Target, a VCBS repeat-containing protein from a Gemmatimonadota bacterium: MTSRAFLLPAVLVLLASTVRAQWASRSSAVPLWADSALTKAGFWAGYDFTSRVSPEIAYGDLDGDGLWDIALGIVDKAGRRHGVAIVNQIDRSVHILGAGKPLANGRVEFSDWSLAELLGYRAGVRVLDWHASGWFVWNGQTYVWVQDSE

Starting binder, a 123-residue nanobody (VHH): QVQLVETGGGLVQAGGSLRLSCAASGSTFGIDIMGWFRQAPGKEREFVATIIGSDDATYYADSVKGRFTISRDNGKNMVYLQMHSLKPEDTAIYYCAAVQVSPTDPNEMTLYWGQGTQVTVSS

Here is the predicted structure of the unmutated complex.
Amino acid sequence: MTSRAFLLPAVLVLLASTVRAQWASRSSAVPLWADSALTKAGFWAGYDFTSRVSPEIAYGDLDGDGLWDIALGIVDKAGRRHGVAIVNQIDRSVHILGAGKPLANGRVEFSDWSLAELLGYRAGVRVLDWHASGWFVWNGQTYVWVQDSE
Amino acid sequence: QVQLVETGGGLVQAGGSLRLSCAASGSTFGIDIMGWFRQAPGKEREFVATIIGSDDATYYADSVKGRFTISRDNGKNMVYLQMHSLKPEDTAIYYCAAVQVSPTDPNEMTLYWGQGTQVTVSS
Repeated sequence: MTSRAFLLPAVLVLLASTVRAQWASRSSAVPLWADSALTKAGFWAGYDFTSRVSPEIAYGDLDGDGLWDIALGIVDKAGRRHGVAIVNQIDRSVHILGAGKPLANGRVEFSDWSLAELLGYRAGVRVLDWHASGWFVWNGQTYVWVQDSE
Repeated sequence: QVQLVETGGGLVQAGGSLRLSCAASGSTFGIDIMGWFRQAPGKEREFVATIIGSDDATYYADSVKGRFTISRDNGKNMVYLQMHSLKPEDTAIYYCAAVQVSPTDPNEMTLYWGQGTQVTVSS
């Protein structure tokens, strides 16, 4: 029976009280303010959305300002490398994670991630592509890599 | 590199109290965030409490609010977890965690873990 199981798993998977993951396409799930921010930043010249990054979209307070930000699965056009773009709601800034930009140990991409809290206080993008990878977390100015030492 | 060493674990009866301590040593400049996690047998490691920044902002898991208090000393190399009203469900290995900003690259941080200290709450 296909009784909307994706709704229940999405609710049950979200452990952080201020974070949620949702599956979406570009045209229906991306708010106008975020689409406008991406366009103003020149995002479309170098990047596209992709279904090969899982999840494709999630919402949460990633910069700690009380407003929900958006994280989107992306691919760079030149190298076909996968990552995430974050658009902060407060200032409309766009931040590219992976997708050809370095993260750790010569890696420049990832395809599997979640929103998860670092030490219970700040949600970030947790990379799941390899064991003991890490998190992108807002430091007050930009998203920085936090390497898990395990 | 940072080493974290937990102390203060042990066996305690339900309703009792314990105070855990965590000492950071080694190259400790740039540690601004410290916290406690715990792991019961057969379960994933779970968040307990975090203390952050120069103003000592604190965050707690819902399961421990009102019973546990995180604090640290003025040197910011020691963090404590005061536990009251302990329950059998609090039985776990308690791990200290710390986040250090790289001294050579402010855009790099590392999350360090201690070896853990056992807390056992008997019913």

The site centers on two stretches of the target. In the first, target L119 lies against binder I33, F37, F47, T50, V99 and L111, while target Y121 meets binder I33, I52 and Y59. In the second, target V144 to E150, the binder's CDR3 runs alongside a strand and pairs with its backbone through M109 and L111. From the binder framework, R45 forms a salt bridge with target E150, and W113 hydrogen bonds to target D148.

Residues are numbered sequentially along each chain, not by an antibody scheme. All structures and changes in binding are computed predictions, not measurements. Each step makes its swaps in the reference, the best design up to that point.

## Step 1: A97R and L111I

Together, A97R and L111I are expected to weaken binding greatly. In the reference CDR3, A97 grazes target L119, while L111 rests against target L119 and D148 and pairs with the backbone of Q147 and S149. The variant cannot be placed reliably on the target. A long, charged arginine may fit poorly beside a leucine, but the two effects cannot be separated.

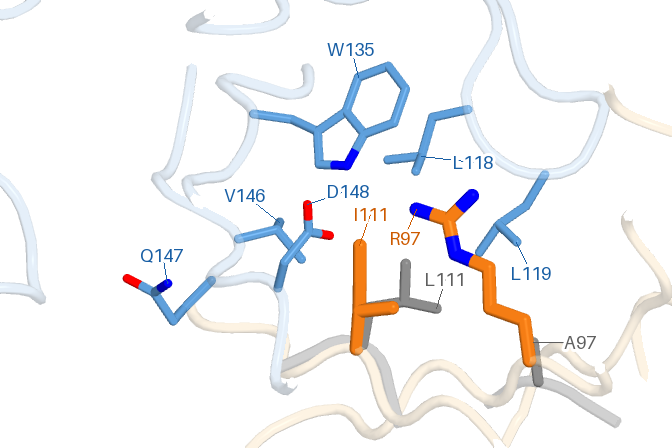
L111I and A97R with target L118, L119, W135 and V146 to D148; old side chains are gray, new ones orange and target residues blue. Dashes in these pictures mark polar contacts in a single prediction; the description keeps to bonds found in a majority of the models.

## Step 2: Y59V and Y112L

For Y59V with Y112L, the predicted verdict is neutral, and the reference is kept. Binder Y59 in CDR2 leans on target Y121, and binder Y112 in CDR3 on target S149. Their smaller replacements only brush those partners, which suggests that neither aromatic ring is indispensable.

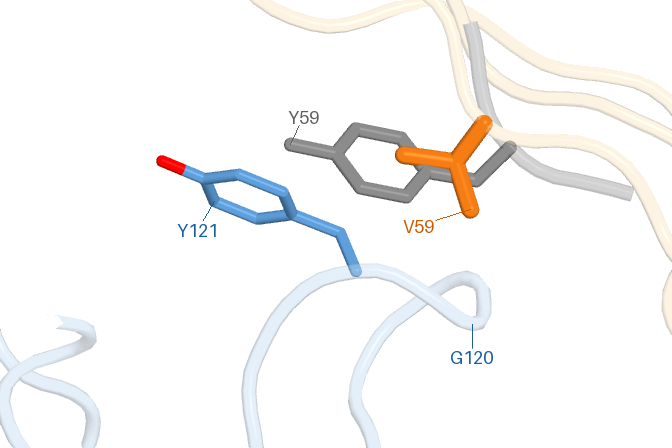
Y59V beside target G120 and Y121.

## Step 3: N107L and L111K

The N107L and L111K variant seems, in the prediction, to bind far less strongly than the reference. Binder N107 originally contacts target V144, and no dependable pose emerges after the swaps. Lysine at 111 would bring a charge to a largely nonpolar spot, a plausible cost, although N107L may contribute.

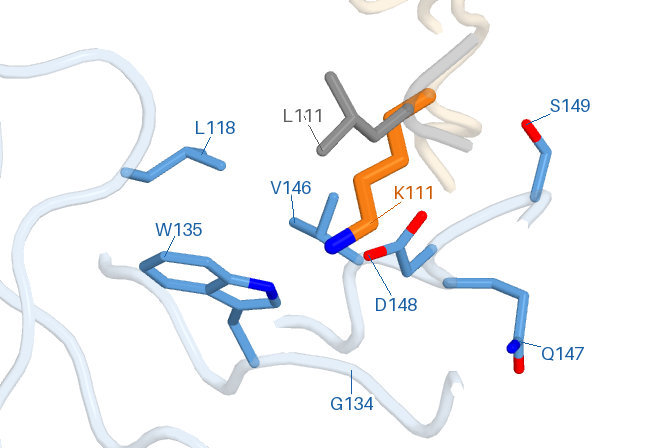
L111K, with the variant laid onto the earlier design's pose, near target L118, W135 and V146 to S149.

## Step 4: Y59F and Y112A

The predicted effect of Y59F and Y112A is a large loss of target engagement. The first swap removes a hydroxyl from the ring beside target Y121, and the second removes the whole ring beside target S149. Alanine may be too small where leucine sufficed, but the variant's placement is too uncertain for contacts to explain the result.

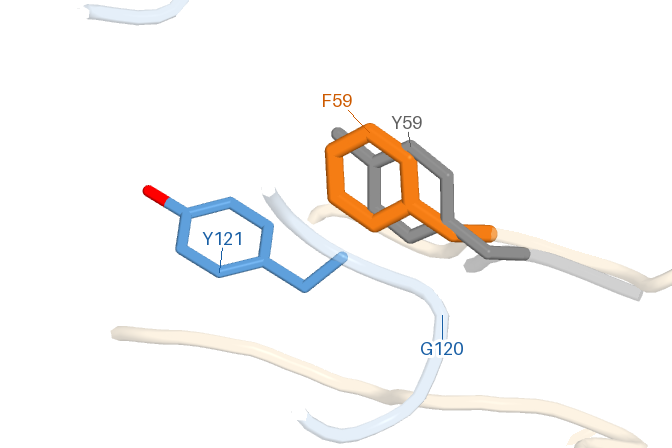
Y59F next to target G120 and Y121.

## Step 5: T50S and Y59W

The modelled affinity with T50S and Y59W about equals that of the reference, which stays in place. Serine retains a hydroxyl and, like binder T50, touches target L119 and hydrogen bonds to its backbone. Tryptophan takes over the contact with target Y121. These preserved interactions are consistent with the unchanged outcome.

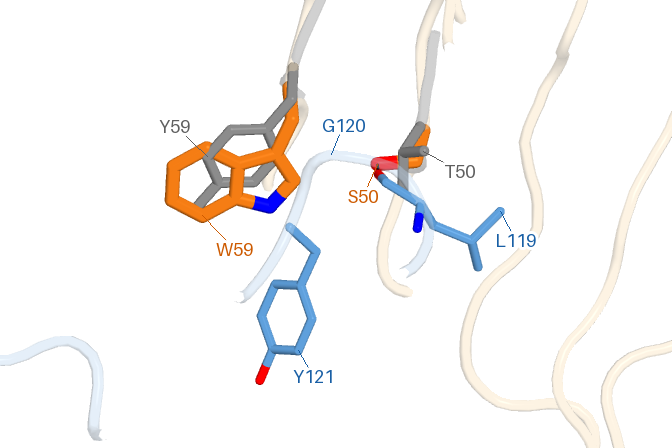
Y59W and T50S with target L119, G120 and Y121.

## Step 6: T50A and Y59L

T50A with Y59L is expected to weaken binding. Binder L59 still meets target Y121, but A50 loses the hydrogen bond and most of the contact with target L119. Binder I33 also parts from target Y121. The contrast with serine suggests that the hydroxyl at 50 matters, although the accompanying swaps differ.

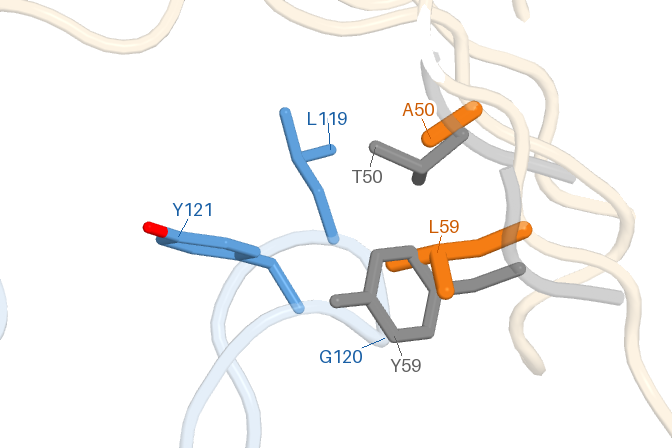
Y59L and T50A with target L119, G120 and Y121.

## Step 7: V101G and E108V

For V101G and E108V, both in CDR3, the computed verdict is favorable. Position 101 has no lasting contact with the target before or after. Binder E108 skims target W145, and V108 lightly touches both W145 and A104. Exchanging a charge for a small nonpolar group may suit that surface, and glycine may let the loop relax, but such faint contacts settle neither idea. Both swaps are carried forward in the new reference.

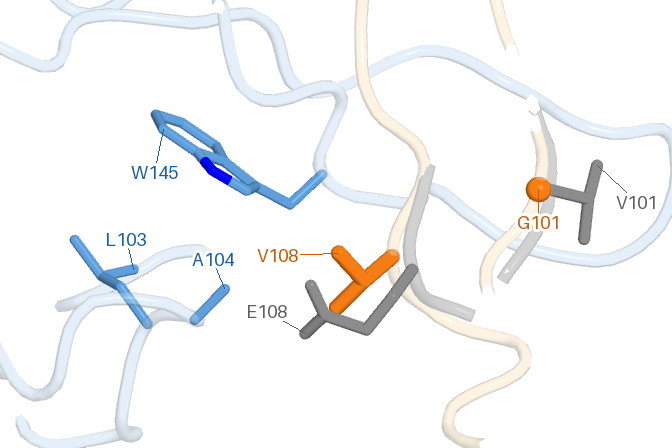
E108V and V101G, shown with target L103, A104 and W145.

## Step 8: I52T and M109D

The I52T and M109D variant is predicted to bind far less strongly than the reference. Binder I52 had rested on target Y121, while M109 had covered target V144 and V146 and paired with the backbone of W145 and Q147. Neither replacement holds a steady contact, the binder shifts, and its L111 leaves target L119. Aspartate is probably a poor match for the valines, though the loss of nonpolar bulk at 52 may also count.

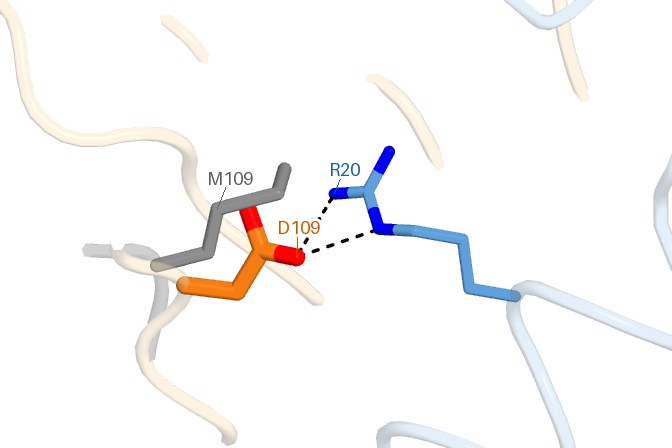
M109D, with the old binder laid onto the new pose, shown with target R20.

## Step 9: Y59S and V108L

With Y59S and V108L, modelled target engagement falls below that of the reference. Serine gives up target Y121 and only grazes G120. Leucine at 108 stays peripheral, adding a faint touch of target Q147 to those of A104 and W145. The lost packing at 59 is a possible cause, although a loosened contact there is tolerated in step 2.

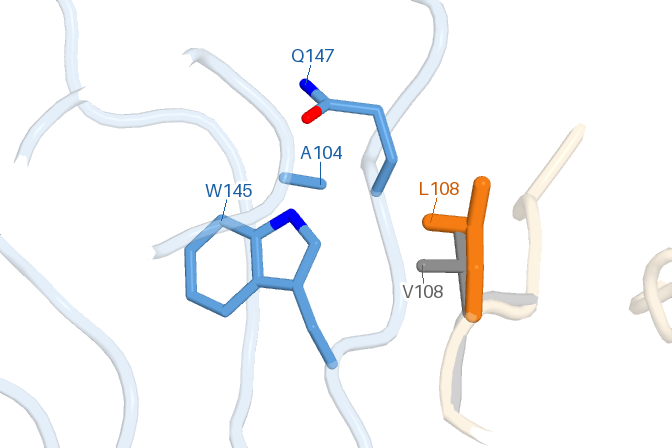
V108L near target A104, W145 and Q147.

## Step 10: Y59E and Y112W

The predicted affinity with Y59E and Y112W trails that of the reference. Tryptophan maintains the contact with target S149, whereas glutamate, like serine, leaves target Y121 and merely brushes G120. The repetition suggests that a polar side chain without a ring serves position 59 poorly.

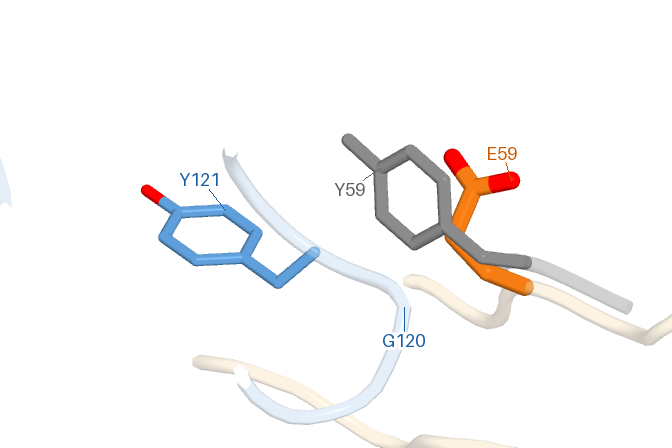
Y59E beside target G120 and Y121.

## Step 11: I33W and I52W

I33W in CDR1 and I52W in CDR2 are expected to weaken binding sharply. Both isoleucines lie against target Y121 in the reference. Binder W52 stays there and W33 meets target L119 instead, while L119 loses its hydrogen bond from binder T50 and its contact with binder L111. Two large rings probably crowd this part of the target and disturb its seating.

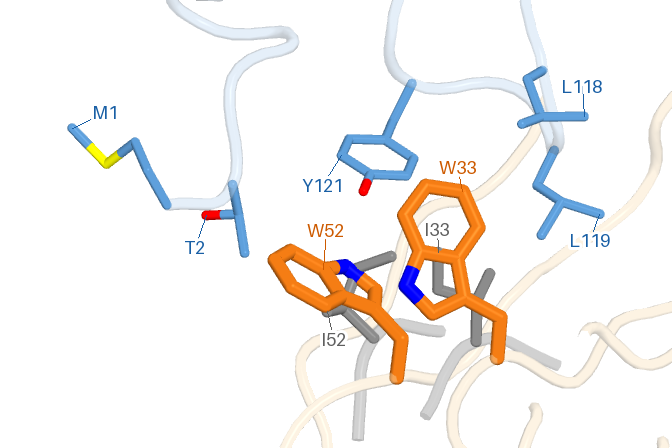
I33W and I52W with target M1, T2, L118, L119 and Y121.

## Step 12: Y59F and T110R

The predicted verdict on Y59F with T110R is unfavorable. Phenylalanine remains against target Y121. In CDR3, T110 lightly touches target Q147 and S149, and arginine keeps only the touch of Q147. These small changes in contact do not explain the decline.

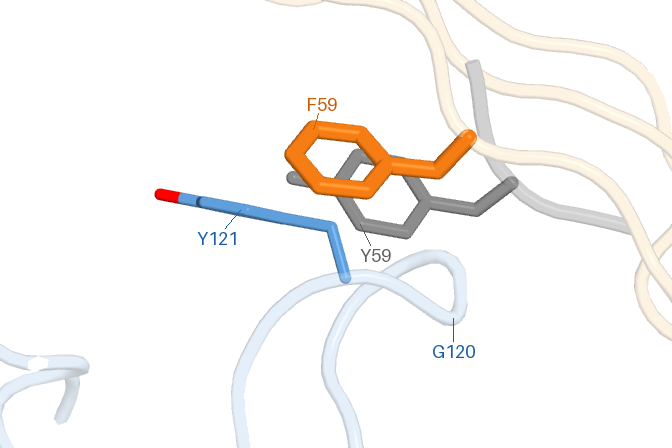
Y59F with target G120 and Y121.

## Step 13: I33A and Y59V

The I33A and Y59V variant seems, as modelled, to bind more strongly than the reference. Both smaller side chains still lie against target Y121, and binder T50 now reaches it too, although binder L111 loses contact with target L119. Less bulk may let the target's ring settle closer. Y59V appears in the neutral step 2, which hints at a role for I33A, but the different backgrounds prevent assigning credit. Both swaps join the reference.

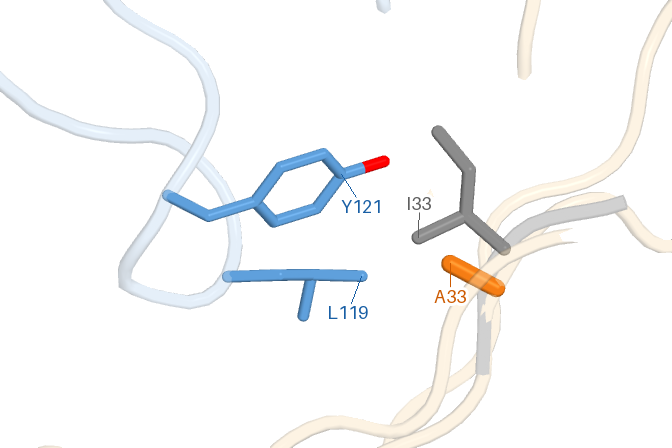
I33A beside target L119 and Y121.

## Step 14: A97N and T110M

The computed effect of A97N and T110M is reduced target engagement. Asparagine, like alanine, only skims target L119. Methionine makes firmer contact with target Q147 but drops the light touches of V146 and S149, and binder N107 comes away from target V144. Either that loss or a polar amide beside the target leucine could be responsible.

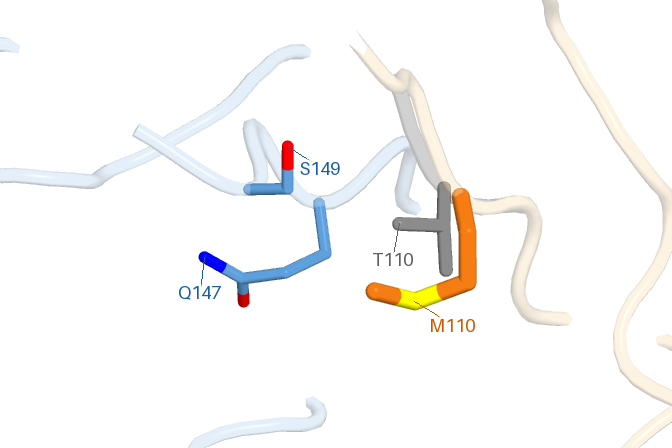
T110M near target Q147 and S149.

## Step 15: T50I and V99I

The predicted affinity with T50I and V99I falls far short of the reference. Binder position 50 still contacts target L119 and Y121, position 99 still contacts target L118 and L119, and binder L111 regains L119. Isoleucine, however, cannot make the hydrogen bond from 50 to the target backbone. This echoes step 6, and the extra bulk at 99 may add crowding.

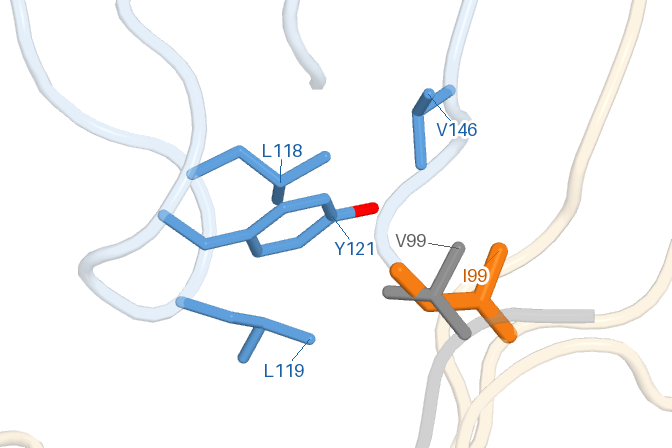
V99I among target L118, L119, Y121 and V146.

## Step 16: A97T and L111I

A97T with L111I is expected to weaken binding greatly. Binder T97 presses on target L119, while binder T50 loses its packing there. At 111, isoleucine keeps the backbone hydrogen bonds and the contact with target W135 but trades D148 for L118 and V146. As in step 1, a larger residue at 97 and altered branching at 111 are both candidate causes.

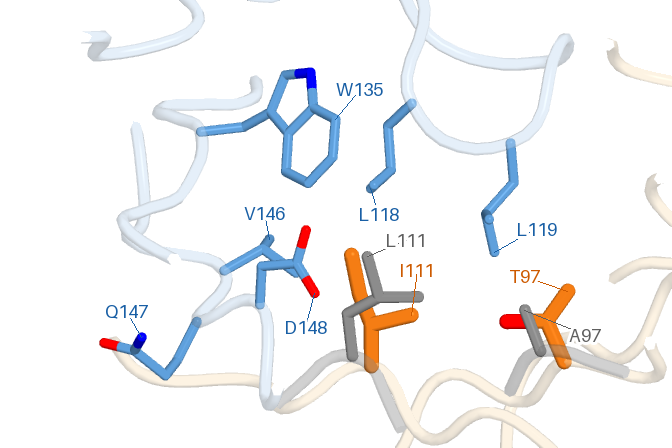
L111I and A97T with target L118, L119, W135 and V146 to D148.

## Step 17: V59I and L111V

For V59I and L111V, the modelled verdict is strongly unfavorable. Isoleucine at 59 preserves the contact with target Y121. Valine at 111 keeps the backbone pairing and target W135, and picks up L119 while losing D148. Since isoleucine at 111 also loses D148, the reach and shape of leucine may matter, though no step changes this position alone.

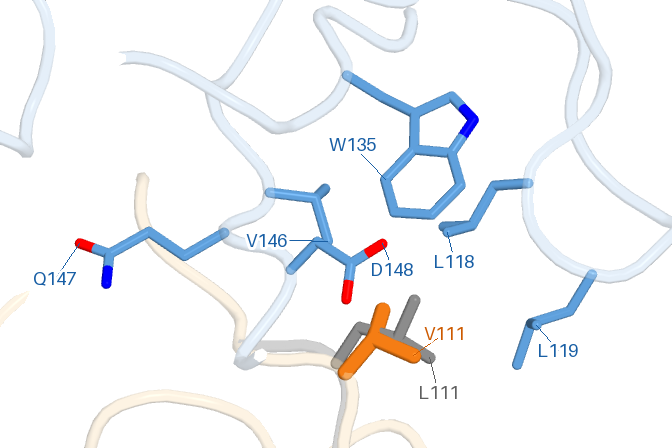
L111V among target L118, L119, W135 and V146 to D148.

## Step 18: A33V and Y112F

The A33V and Y112F variant is predicted to bind less strongly than the reference. The new residues keep their respective target partners, Y121 and S149. Binder T50, however, loses target Y121 and binder L111 regains target L119, reversing the changes of step 13. This fits a preference for little bulk at 33, although the missing hydroxyl at 112 may contribute.

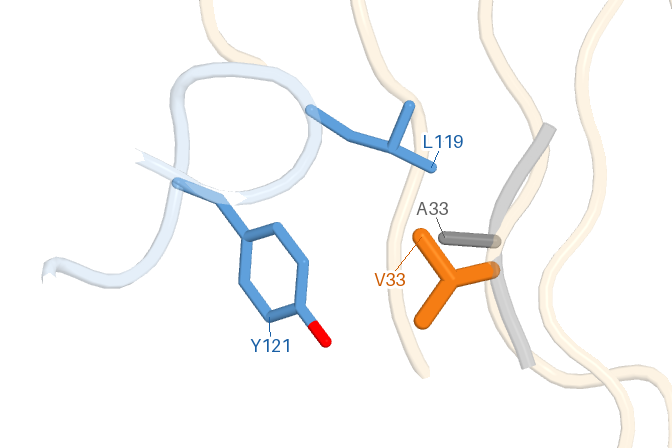
A33V beside target L119 and Y121.

## The resulting design

The best design is that of step 13, which carries I33A, Y59V, V101G and E108V: QVQLVETGGGLVQAGGSLRLSCAASGSTFGIDAMGWFRQAPGKEREFVATIIGSDDATVYADSVKGRFTISRDNGKNMVYLQMHSLKPEDTAIYYCAAVQGSPTDPNVMTLYWGQGTQVTVSS

It is predicted to bind far better than the starting nanobody, and its interface is modelled with confidence. Contacts beyond those of the start include a salt bridge from binder D32 to target R122, backbone pairing of binder N107 with target W145, and packing of binder V108 against target A104.

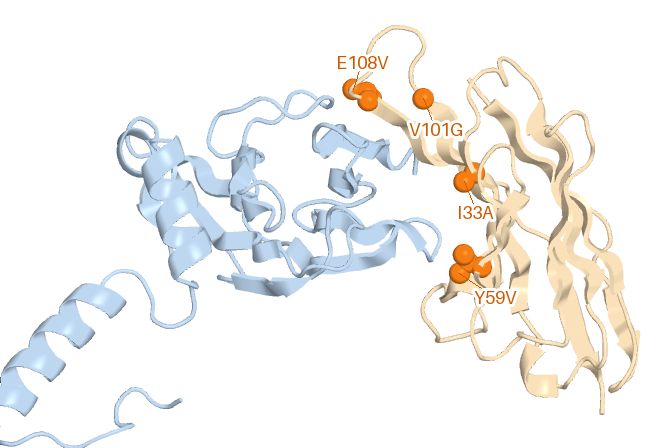
The whole final complex, with the target pale blue, the binder pale orange and the side chains that differ from the start as orange spheres.

## What the target favors

Around target L119 and Y121, the predictions favor a mostly nonpolar binder surface that leaves room for both side chains. Binder F37, F47 and V99 surround the leucine, while A33, I52 and V59 meet the tyrosine. Between them, position 50 does best with a small hydroxyl-bearing residue, threonine or serine, that can hydrogen bond to the target backbone. Position 59 accepts nonpolar side chains as different as valine and tryptophan.

Along target V144 to E150, they favor backbone pairing through binder 107, 109 and 111, with methionine at 109 and leucine at 111, flanked by the polar contacts of R45 and W113. Valine at 108 and glycine at 101 are favored as a pair.

Because every swap is tested with a partner, the cautions are inferences. The predictions argue against charge at binder 109 or 111, β-branching at 111, enlarging A97, removing the hydroxyl at 50, serine or glutamate at 59, and paired tryptophans at 33 and 52. Variants with longer residues at 110 or alanine at 112 also fare poorly. Added contact with target L119 is no guarantee of better predicted binding, and a close fit that preserves the hydrogen bonds appears to count for more than bulk.